Side-chain changes in a minibinder against a gamma-glutamylcyclotransferase

The target is a glutathione-specific gamma-glutamylcyclotransferase from an Alphaproteobacteria bacterium.

Target sequence: MLLKVRPESSPLRSPGDELRSLNSTGPVKRFDGPFTPLEDAERNASLQRFLDEMPPGDQWIIAYGSLMWDREAFPYRDTASALVYGFHRRFCIWTVLARGTPEMPGLSLGLEPGGSCRGLALRIDRGRVLEAFDKVWRREMYTACYEPRWVTACLKDRTIAAVVFVARRDHIQYAGGLSPQTIALHIARAHGRRGSCRDYLADTLENLNALGVRDRKLERLLELVDSQSHNPTTIKAGN

Starting binder sequence: SSREFSRDLARFDAILRARERARRAGDGDRAAALRNELTLMMFRLPDRFGDDPDQARRIERAYHRLV

Predicted complex (target, then binder):
């Protein structure tokens, strides 16, 4: 069964889009640290490996966040509800431009090992795979804070091989080991060029719900975020 | 200022050493917390001091000690 992708867009699609937006304002010749773009050759080598490994026929990309509602990210023909075992959504990637600043960083969505994740499988016609994969690699591999993985995804009546971009846990942008309270604190405070990190979380939930995807952990996270905004005096110094 | 930069780099180095001690002790929660602190410093240092070529080079050396 194919699900329709809602036409509403999200303000920012990935950490790579965030950094690209800043670099488009002109050349900056200084050390960028963890925000240094992955070299074209390295991105293309990753892409080529997946092109070499792909099974015959149409290909599939699993979307679990903004890619689920960004209809113009790359060419695809159809979508289907898909369940991926072994990974779950979490706000686990540090961001400092669209939804935060270096002084007050925000968090963005990634997949971590464990549990399961319901998202969309985006079907790509065999003849358009090179174009579509190139676009999604450019989007998702900007700093290499995500890495591509082959997964088996469960559709309504069959399984498929698909590519999904998961959080790279050895990358400096990976925000591992944070408590839900600490994640909520950062989301409640962070604001960047595209608005607040809180609105990013709320928009993510709204779009998931509109696509029939319920994520109770993110719902509880938004509740935690909003409770901190109502009780600023309960926020302690970092002792 | 040059004094602020030197203080921040010394703090970075101290946290880096504390993280290595936590890793050796098997204290994964503390090691993760210290890694996040180092990451947040690596967001701020280039933003605050990266326009000075000498400070940028020292930040880059500090970054390579983390990764």
């Amino acid at each position: 069964m194919l699900l329709k992708v809602r036409p509403e867009s999200s303000p920012l699609r990935s950490p790579g889009d965030e950094l690209r937006s800043l670099n488009s304002t002109g050349p900056v010749k200084r050390f960028d640290g963890p925000f240094t773009p992955l070299e074209d050759a390295e991105r293309n080598a990753s892409l080529q490996r997946f092109l070499d490994e792909m099974p015959p026929g149409d290909q599939w990309i699993i979307a679990y966040g903004s890619l689920m509602w960004d209809r113009e990210a790359f060419p695809y023909r159809d979508t289907a509800s898909a369940l991926v075992y072994g990974f779950h959504r979490r706000f686990c990637i540090w961001t400092v431009l669209a939804r935060g600043t270096p002084e007050m960083p925000g968090l963005s969505l990634g997949l971590e090992p464990g549990g399961s994740c319901r998202g969309l499988a985006l079907r790509i016609d065999r003849g358009r795979v090179l174009e579509a994969f190139d676009k999604v690699w450019r989007r998702e591999m900007y700093t290499a804070c995500y890495e591509p993985r082959w997964v088996t995804a469960c559709l309504k009546d069959r399984t498929i091989a698909a590519v999904v971009f998961v959080a790279r846990r050895d990358h400096i942008q990976y925000a591992g080991g944070l408590s839900p309270q600490t994640i909520a604190l950062h989301i409640a405070r962070a604001h960047g060029r595209r608005g607040s990190c809180r609105d990013y979380l709320a928009d993510t939930l709204e779009n998931l719900n509109a696509l029939g995807v319920r994520d109770r952990k993110l719902e509880r996270l938004l509740e935690l975020v909003d409770s901190q905004s109502h009780n600023p005096t309960t926020i302690k110094a970092g002792n | 200022s040059s004094r602020e930069f030197s203080r921040d780099l010394a703090r970075f180095d101290a946290i880096l050493r504390a993280r290595e001690r936590a890793r050796r002790a098997g204290d994964g929660d503390r090691a993760a917390a210290l890694r996040n602190e180092l990451t947040l410093m690596m967001f701020r240092l280039p933003d605050r001091f990266g326009d000075d070529p000498d400070q940028a080079r020292r930040i880059e050396r500090a970054y390579h000690r983390l990764v």

All structures and effects on binding described here are computed predictions, and none has been measured.

Step 1. The changes A32Y and L40T both lie in the binder's second helix, where A32 grazes target G176 and G177 and L40 rests against target W94 and P105. The modelled interface deteriorates sharply, and the starting design remains the current lead. The variant has no reliable placement on the target. A tyrosine may crowd the glycine loop, or the small, polar threonine may cover W94 poorly.

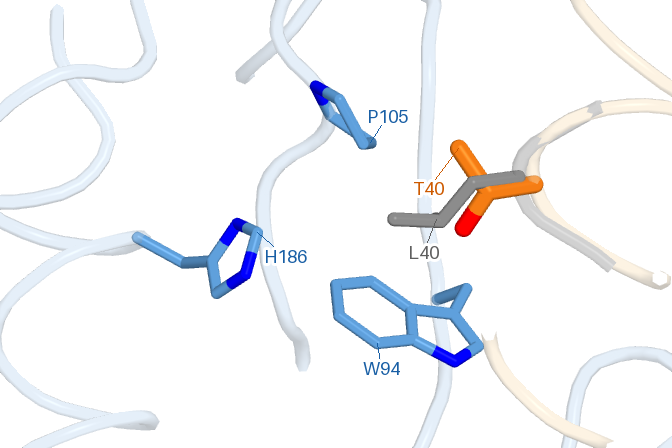
L40T is overlaid on the earlier design's pose near target W94, P105 and H186, with the old side chain gray, the new one orange and target residues blue. Here and below, any dashes link polar atoms that lie close in one sampled model; only those that persist from model to model count as bonds in the text.

Step 2. P46A in the second helix is paired with E60K in the third. Both original residues contact target F31. Predicted affinity rises, and the variant becomes the current lead. A46 still lies against F31, while K60 has no lasting target contact. Alanine suits a helix better than proline, and replacing glutamate removes a negative charge from the vicinity of target D32, so either change could be responsible.

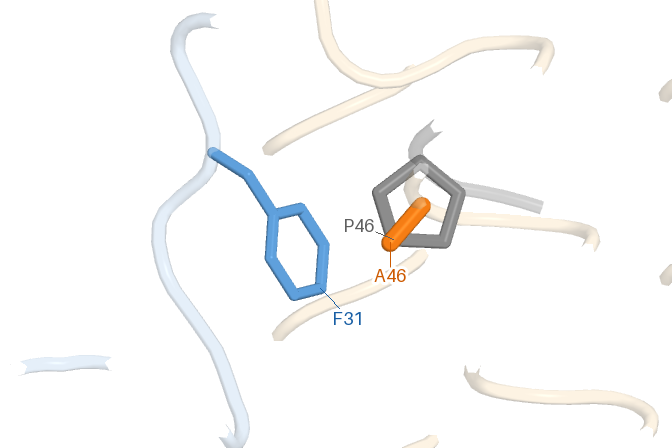
P46A is shown beside target F31.

Step 3. A46G removes the methyl group that touches target F31, and L66M replaces a third-helix leucine that sits on target I172. Computed binding is essentially unchanged, and neither change is kept. G46 only brushes target R30, whereas M66 preserves the I172 contact. The alanine's contact with F31 appears dispensable, unless methionine compensates for its loss.

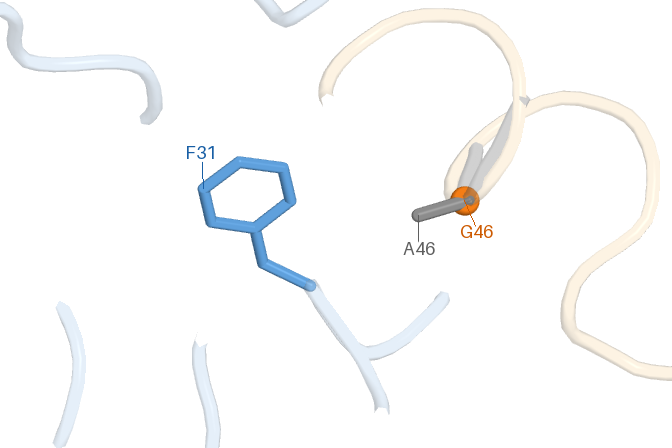
A46G is shown with target F31.

Step 4. R35Y and A46Q alter the second helix, where R35 hydrogen-bonds to the backbone of target D170 and A46 meets target F31. By the model, this variant is far less likely to bind, and it is set aside. No dependable bound arrangement emerges. Tyrosine may be unable to reproduce the arginine's bond, and glutamine may be too large for the space beside F31.

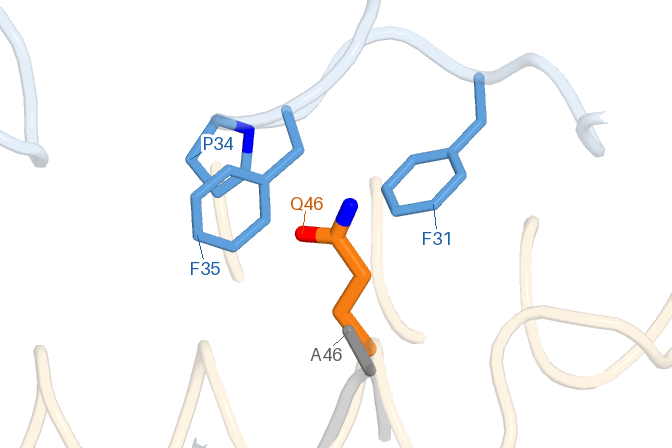
A46Q is shown among target F31, P34 and F35.

Step 5. A32H and M42F introduce rings into the second helix. In the current lead, A32 lightly touches target G176 and M42 lies against target I172. The pair is predicted to destabilize the complex greatly and is discarded. H32 reaches target G177, and F42 contacts target F31, F35 and I172. The added contacts do not explain the loss, although this is again a large residue at position 32, suggesting limited room there.

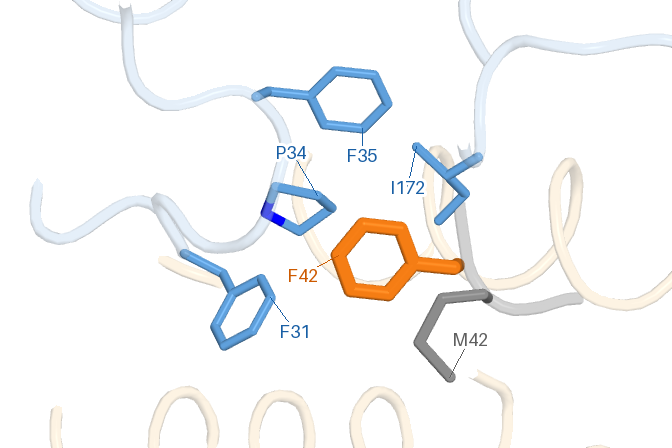
M42F is shown with target F31, P34, F35 and I172.

Step 6. R35F replaces the arginine bonded to the target D170 backbone, and L40I replaces the leucine covering target W94 and P105. Computed binding goes down, so the current lead stands. I40 keeps the leucine's partners and binder N36 gains a contact with target L178, but F35 of the binder merely skims target Y174. The lost hydrogen bond is a plausible cause, since phenylalanine has no side-chain donor, though isoleucine may also fit the helix less well.

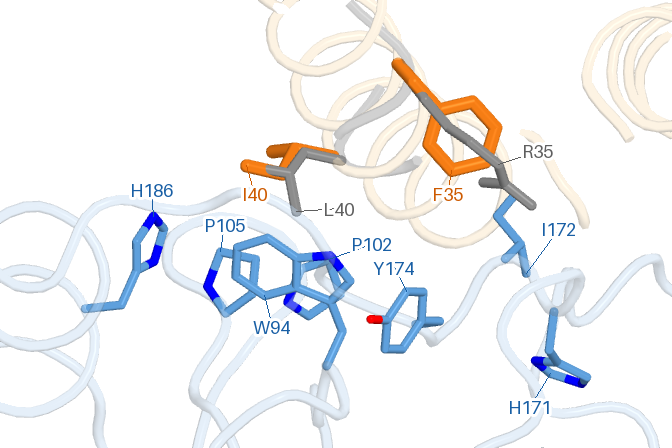
L40I and R35F are shown near target W94, P105, H171, I172 and Y174.

Step 7. A46T is combined with D51I, in the loop after the second helix. A46 contacts target F31, and D51 forms a salt bridge with target K29. Predicted affinity falls steeply, and both changes are dropped. T46 only grazes target D32, and I51 makes no steady contact. Binder N36 gains target L178, but binder R35 loses its bond to target D170. The missing salt bridge and a branched side chain beside F31 are both likely liabilities.

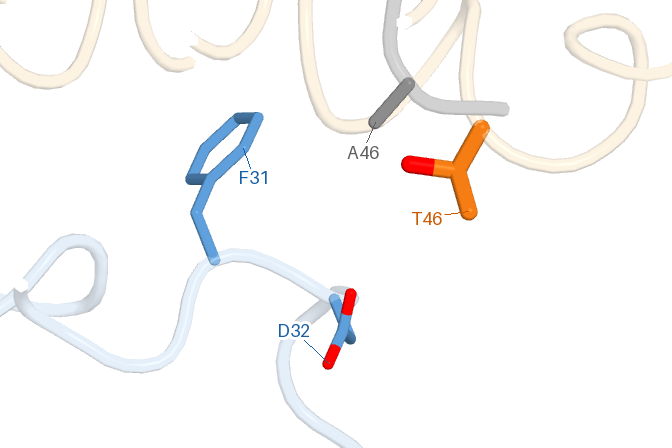
A46T is shown next to target F31 and D32.

Step 8. F43W enlarges a second-helix residue that sits among target F35, W94, V96 and P102, while D51G removes the salt bridge to target K29. The result is a large deterioration of the modelled interface, and the current lead is retained. W43 touches the same residues as the phenylalanine, and G51 scarcely reaches target R30. The indole may overfill this hydrophobic pocket, but the loss of D51, shared with step 7, could equally account for the result.

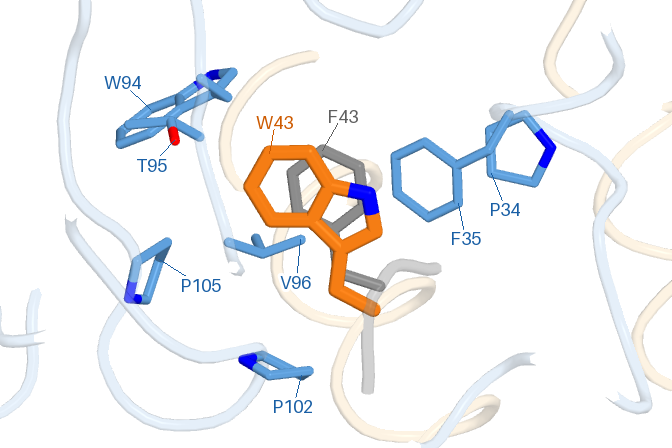
F43W is shown among target P34, F35, W94, V96, P102 and P105.

Step 9. R35K exchanges the arginine bonded to the target D170 backbone for another basic residue, and L66F replaces the leucine on target I172. Together they are predicted to stabilize the complex, and both enter the current lead. K35 hydrogen-bonds to the backbone of target H171 and Y174. F66 stays on I172, now joined by binder V67. The lysine's amine probably suits the loop's exposed carbonyls, and the ring may cover I172 more fully, but their contributions cannot be separated.

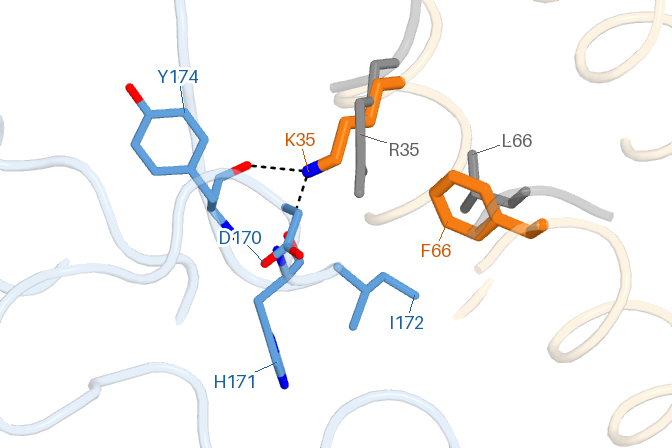
R35K and L66F are shown with target D170, H171, I172 and Y174.

Step 10. R48Y and V67Y replace a second-helix arginine that just reaches target E103 and the terminal valine that rests on target I172. Computed binding goes down sharply, and the variant is not kept. Y48 remains marginal to E103, and Y67 contacts target H171 instead of I172. Binder Y63 gains target P34, but binder F43 loses it, and binder K60 and Y63 both leave target F31. This rearrangement, or the loss of positive charge near E103, may be responsible.

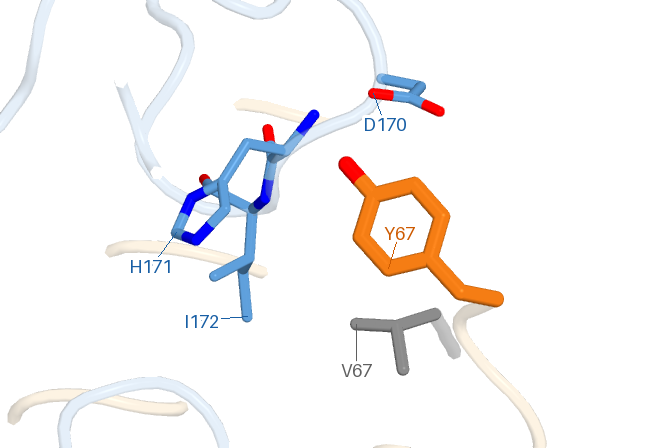
V67Y is shown beside target D170, H171 and I172.

Step 11. R48Y, at the edge of target E103, is now paired with Y63W in the third helix, where the tyrosine spans target F31, G33 and I172. The model makes this design much less likely to bind, leaving the current lead in place. Y48 hydrogen-bonds to E103 and W63 adds target P34 to the tyrosine's contacts, while binder V67 loses I172. The contacts offer little explanation. R48Y is common to both this step and the last, which makes it suspect without clearing Y63W.

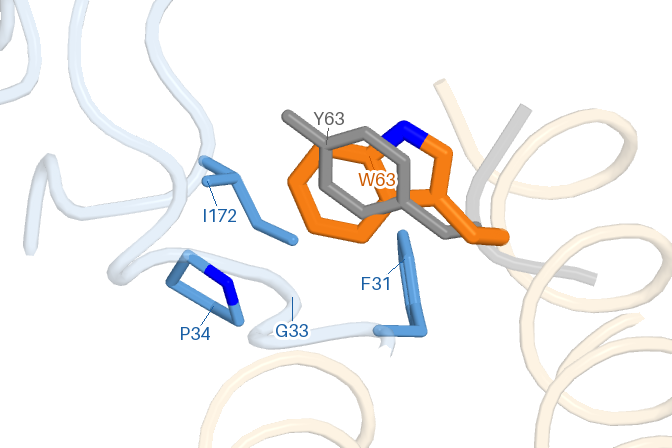
Y63W is shown with target F31, G33, P34 and I172.

Step 12. F43L and G50R change the pocket residue and the following loop. F43 contacts target P34, F35, W94, V96, P102 and P105, while G50 lightly touches target K29, R30 and F31. The modelled interface improves, and this variant becomes the current lead. L43 keeps P34, F35, V96 and P105. R50 lies against R30 despite their like charges, pairs backbone to backbone with F31, and also bonds to the backbone of target F31 and D32. Binder T39 gains target F35, binder Y63 bonds to the P34 backbone, and binder D47 moves from P102 to target E103. The smaller leucine may let the helices settle closer, and the loop's new bonds may help.

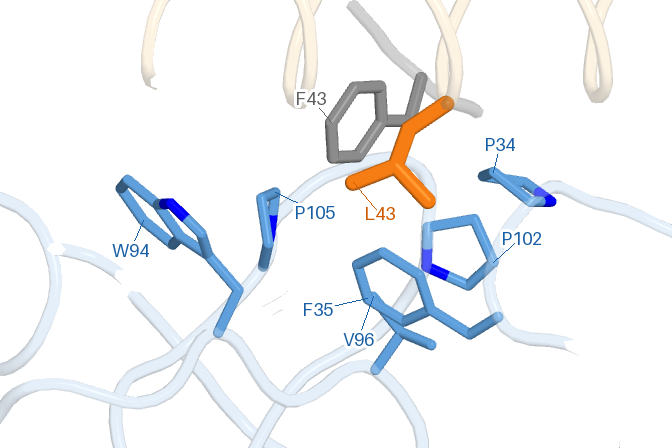
F43L is shown among target P34, F35, W94, V96, P102 and P105.

Step 13. R17K in the first helix and R65W in the third replace arginines with no steady target contact. Predicted affinity falls markedly, and neither is adopted. The new residues also lack stable contacts, yet the binder shifts. Its K60 gains target P34, while its M42 leaves target F31 and its R50 loses the backbone pairing with F31. The effect is presumably indirect.

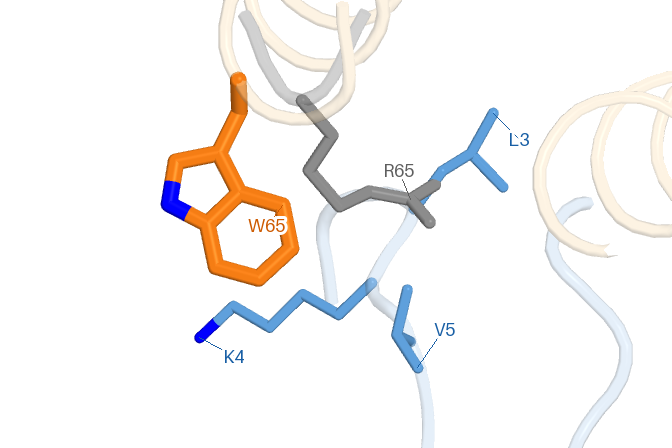
R65W is shown near target L3, K4 and V5, with the old binder overlaid on the new pose.

Step 14. D13S and R58Y likewise alter first- and third-helix residues that make no lasting contact with the target. A strong destabilization of the complex is predicted, so the current lead stays. Neither replacement engages the target, but the binder moves. Its L40 gains target H186 and its K60 bonds to the target G33 backbone, while its N36 loses target A175 and its T39 loses target F35 and the bond to target I172. The original charged residues may help hold the binder's helices in position.

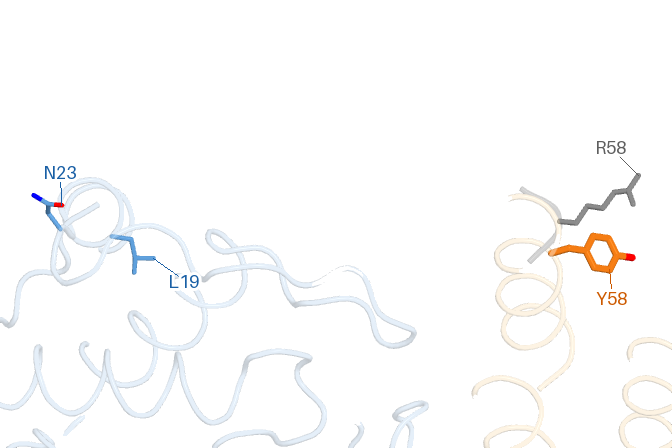
R58Y is shown with target L19 and N23.

Step 15. K35L replaces the lysine bonded to the backbone of target H171 and Y174, and R61L replaces a third-helix arginine with no regular target partner. The modelled interface deteriorates severely, and the pair is rejected. The binder adopts a different pose, with L35 only brushing target H171, I172 and Y174 and L61 making no steady contact. As in steps 4 and 6, the result is consistent with a need for a flexible, positively charged donor at position 35.

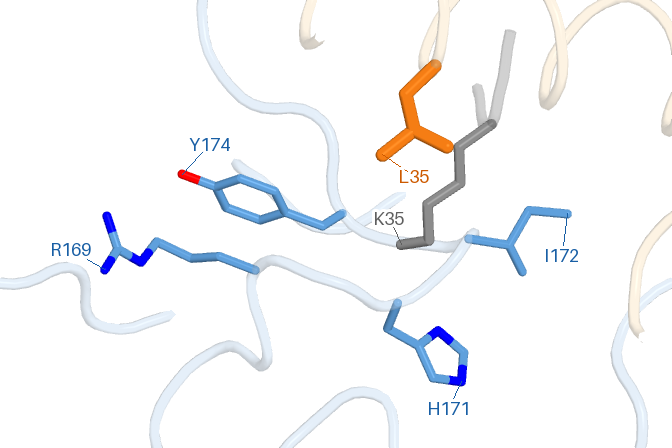
K35L is shown near target R169, H171, I172 and Y174.

Step 16. R50Q replaces the loop arginine that engages target R30, F31 and D32, and F66P replaces the phenylalanine on target I172. Computed binding goes down by a wide margin, and the changes are not carried forward. Q50 hardly touches R30, and P66 has no stable target contact. The pose shifts, separating binder M42 and A46 from F31 and binder A56 from R30. Proline probably disturbs the end of the third helix as well as uncovering I172, although glutamine may contribute.

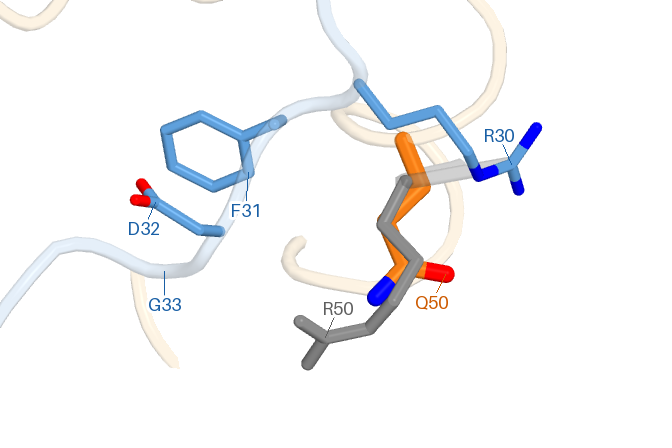
R50Q is shown with target R30, F31, D32 and G33.

Step 17. S6D changes a first-helix serine with no steady target contact, and R50G removes the side chain that meets target R30, F31 and D32. Predicted affinity holds about level, and the current lead is retained. D6 does not engage the target, while G50 keeps the backbone pairing with F31. The arginine side chain therefore seems dispensable, which points to F43L as the likelier source of the gain in step 12.

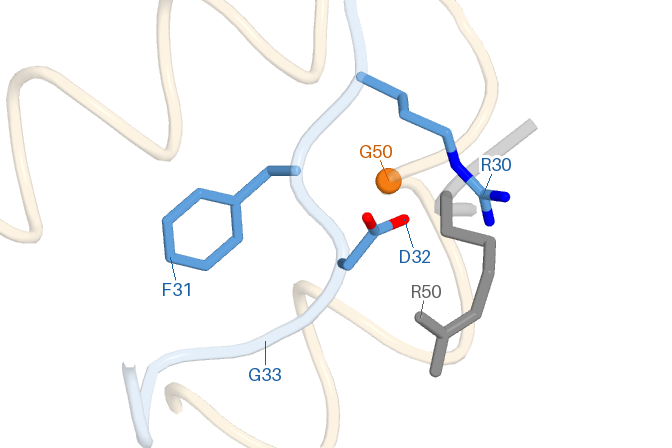
R50G is shown beside target R30, F31, D32 and G33.

The best design overall comes from step 12 and carries R35K, F43L, A46 in place of proline, G50R, E60K and L66F. Its predicted binding is far better than that of the starting design, and its interface is modelled with confidence.

Final binder sequence: SSREFSRDLARFDAILRARERARRAGDGDRAAALKNELTLMMLRLADRFRDDPDQARRIKRAYHRFV

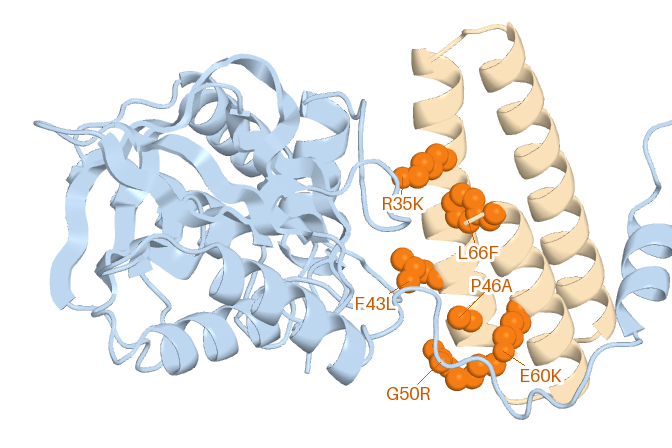
The final complex is shown with the target pale blue, the binder pale orange and side chains that differ from the start as orange spheres.

The predictions favor a binder that covers this target's exposed hydrophobic residues and hydrogen-bonds to its loop backbones. At binder position 43, a leucine suits the pocket formed by target P34, F35, V96 and P105, with L40 covering target W94 nearby. Target F31 is enclosed by binder M42, A46, A56, I59, K60 and Y63, and position 46 does best with alanine or glycine. Target I172 is covered by binder T39, Y63, F66 and V67, with leucine, methionine or phenylalanine all accommodated at position 66.

Among polar contacts, the predictions favor a basic residue at binder position 35, with lysine reaching the backbone of target H171 and Y174. Binder N36 bonds to target W94 and G176, and binder T39 to the I172 backbone. In the binder's loop, the backbone pairing of position 50 with target F31 appears to matter more than its side chain, and an acidic residue at 51 pairs with target K29 or, in the final design, R30.

The model disfavors variants with rings at binder position 32, larger side chains at 42, 43, 46, 63 or 67, aromatic or aliphatic residues at 35, tyrosine at 48, proline at 66 or no acid at 51. Each was tested alongside another change, so these cautions are inferences. Charged binder residues outside the interface also deserve care, because replacing them can move the whole predicted pose.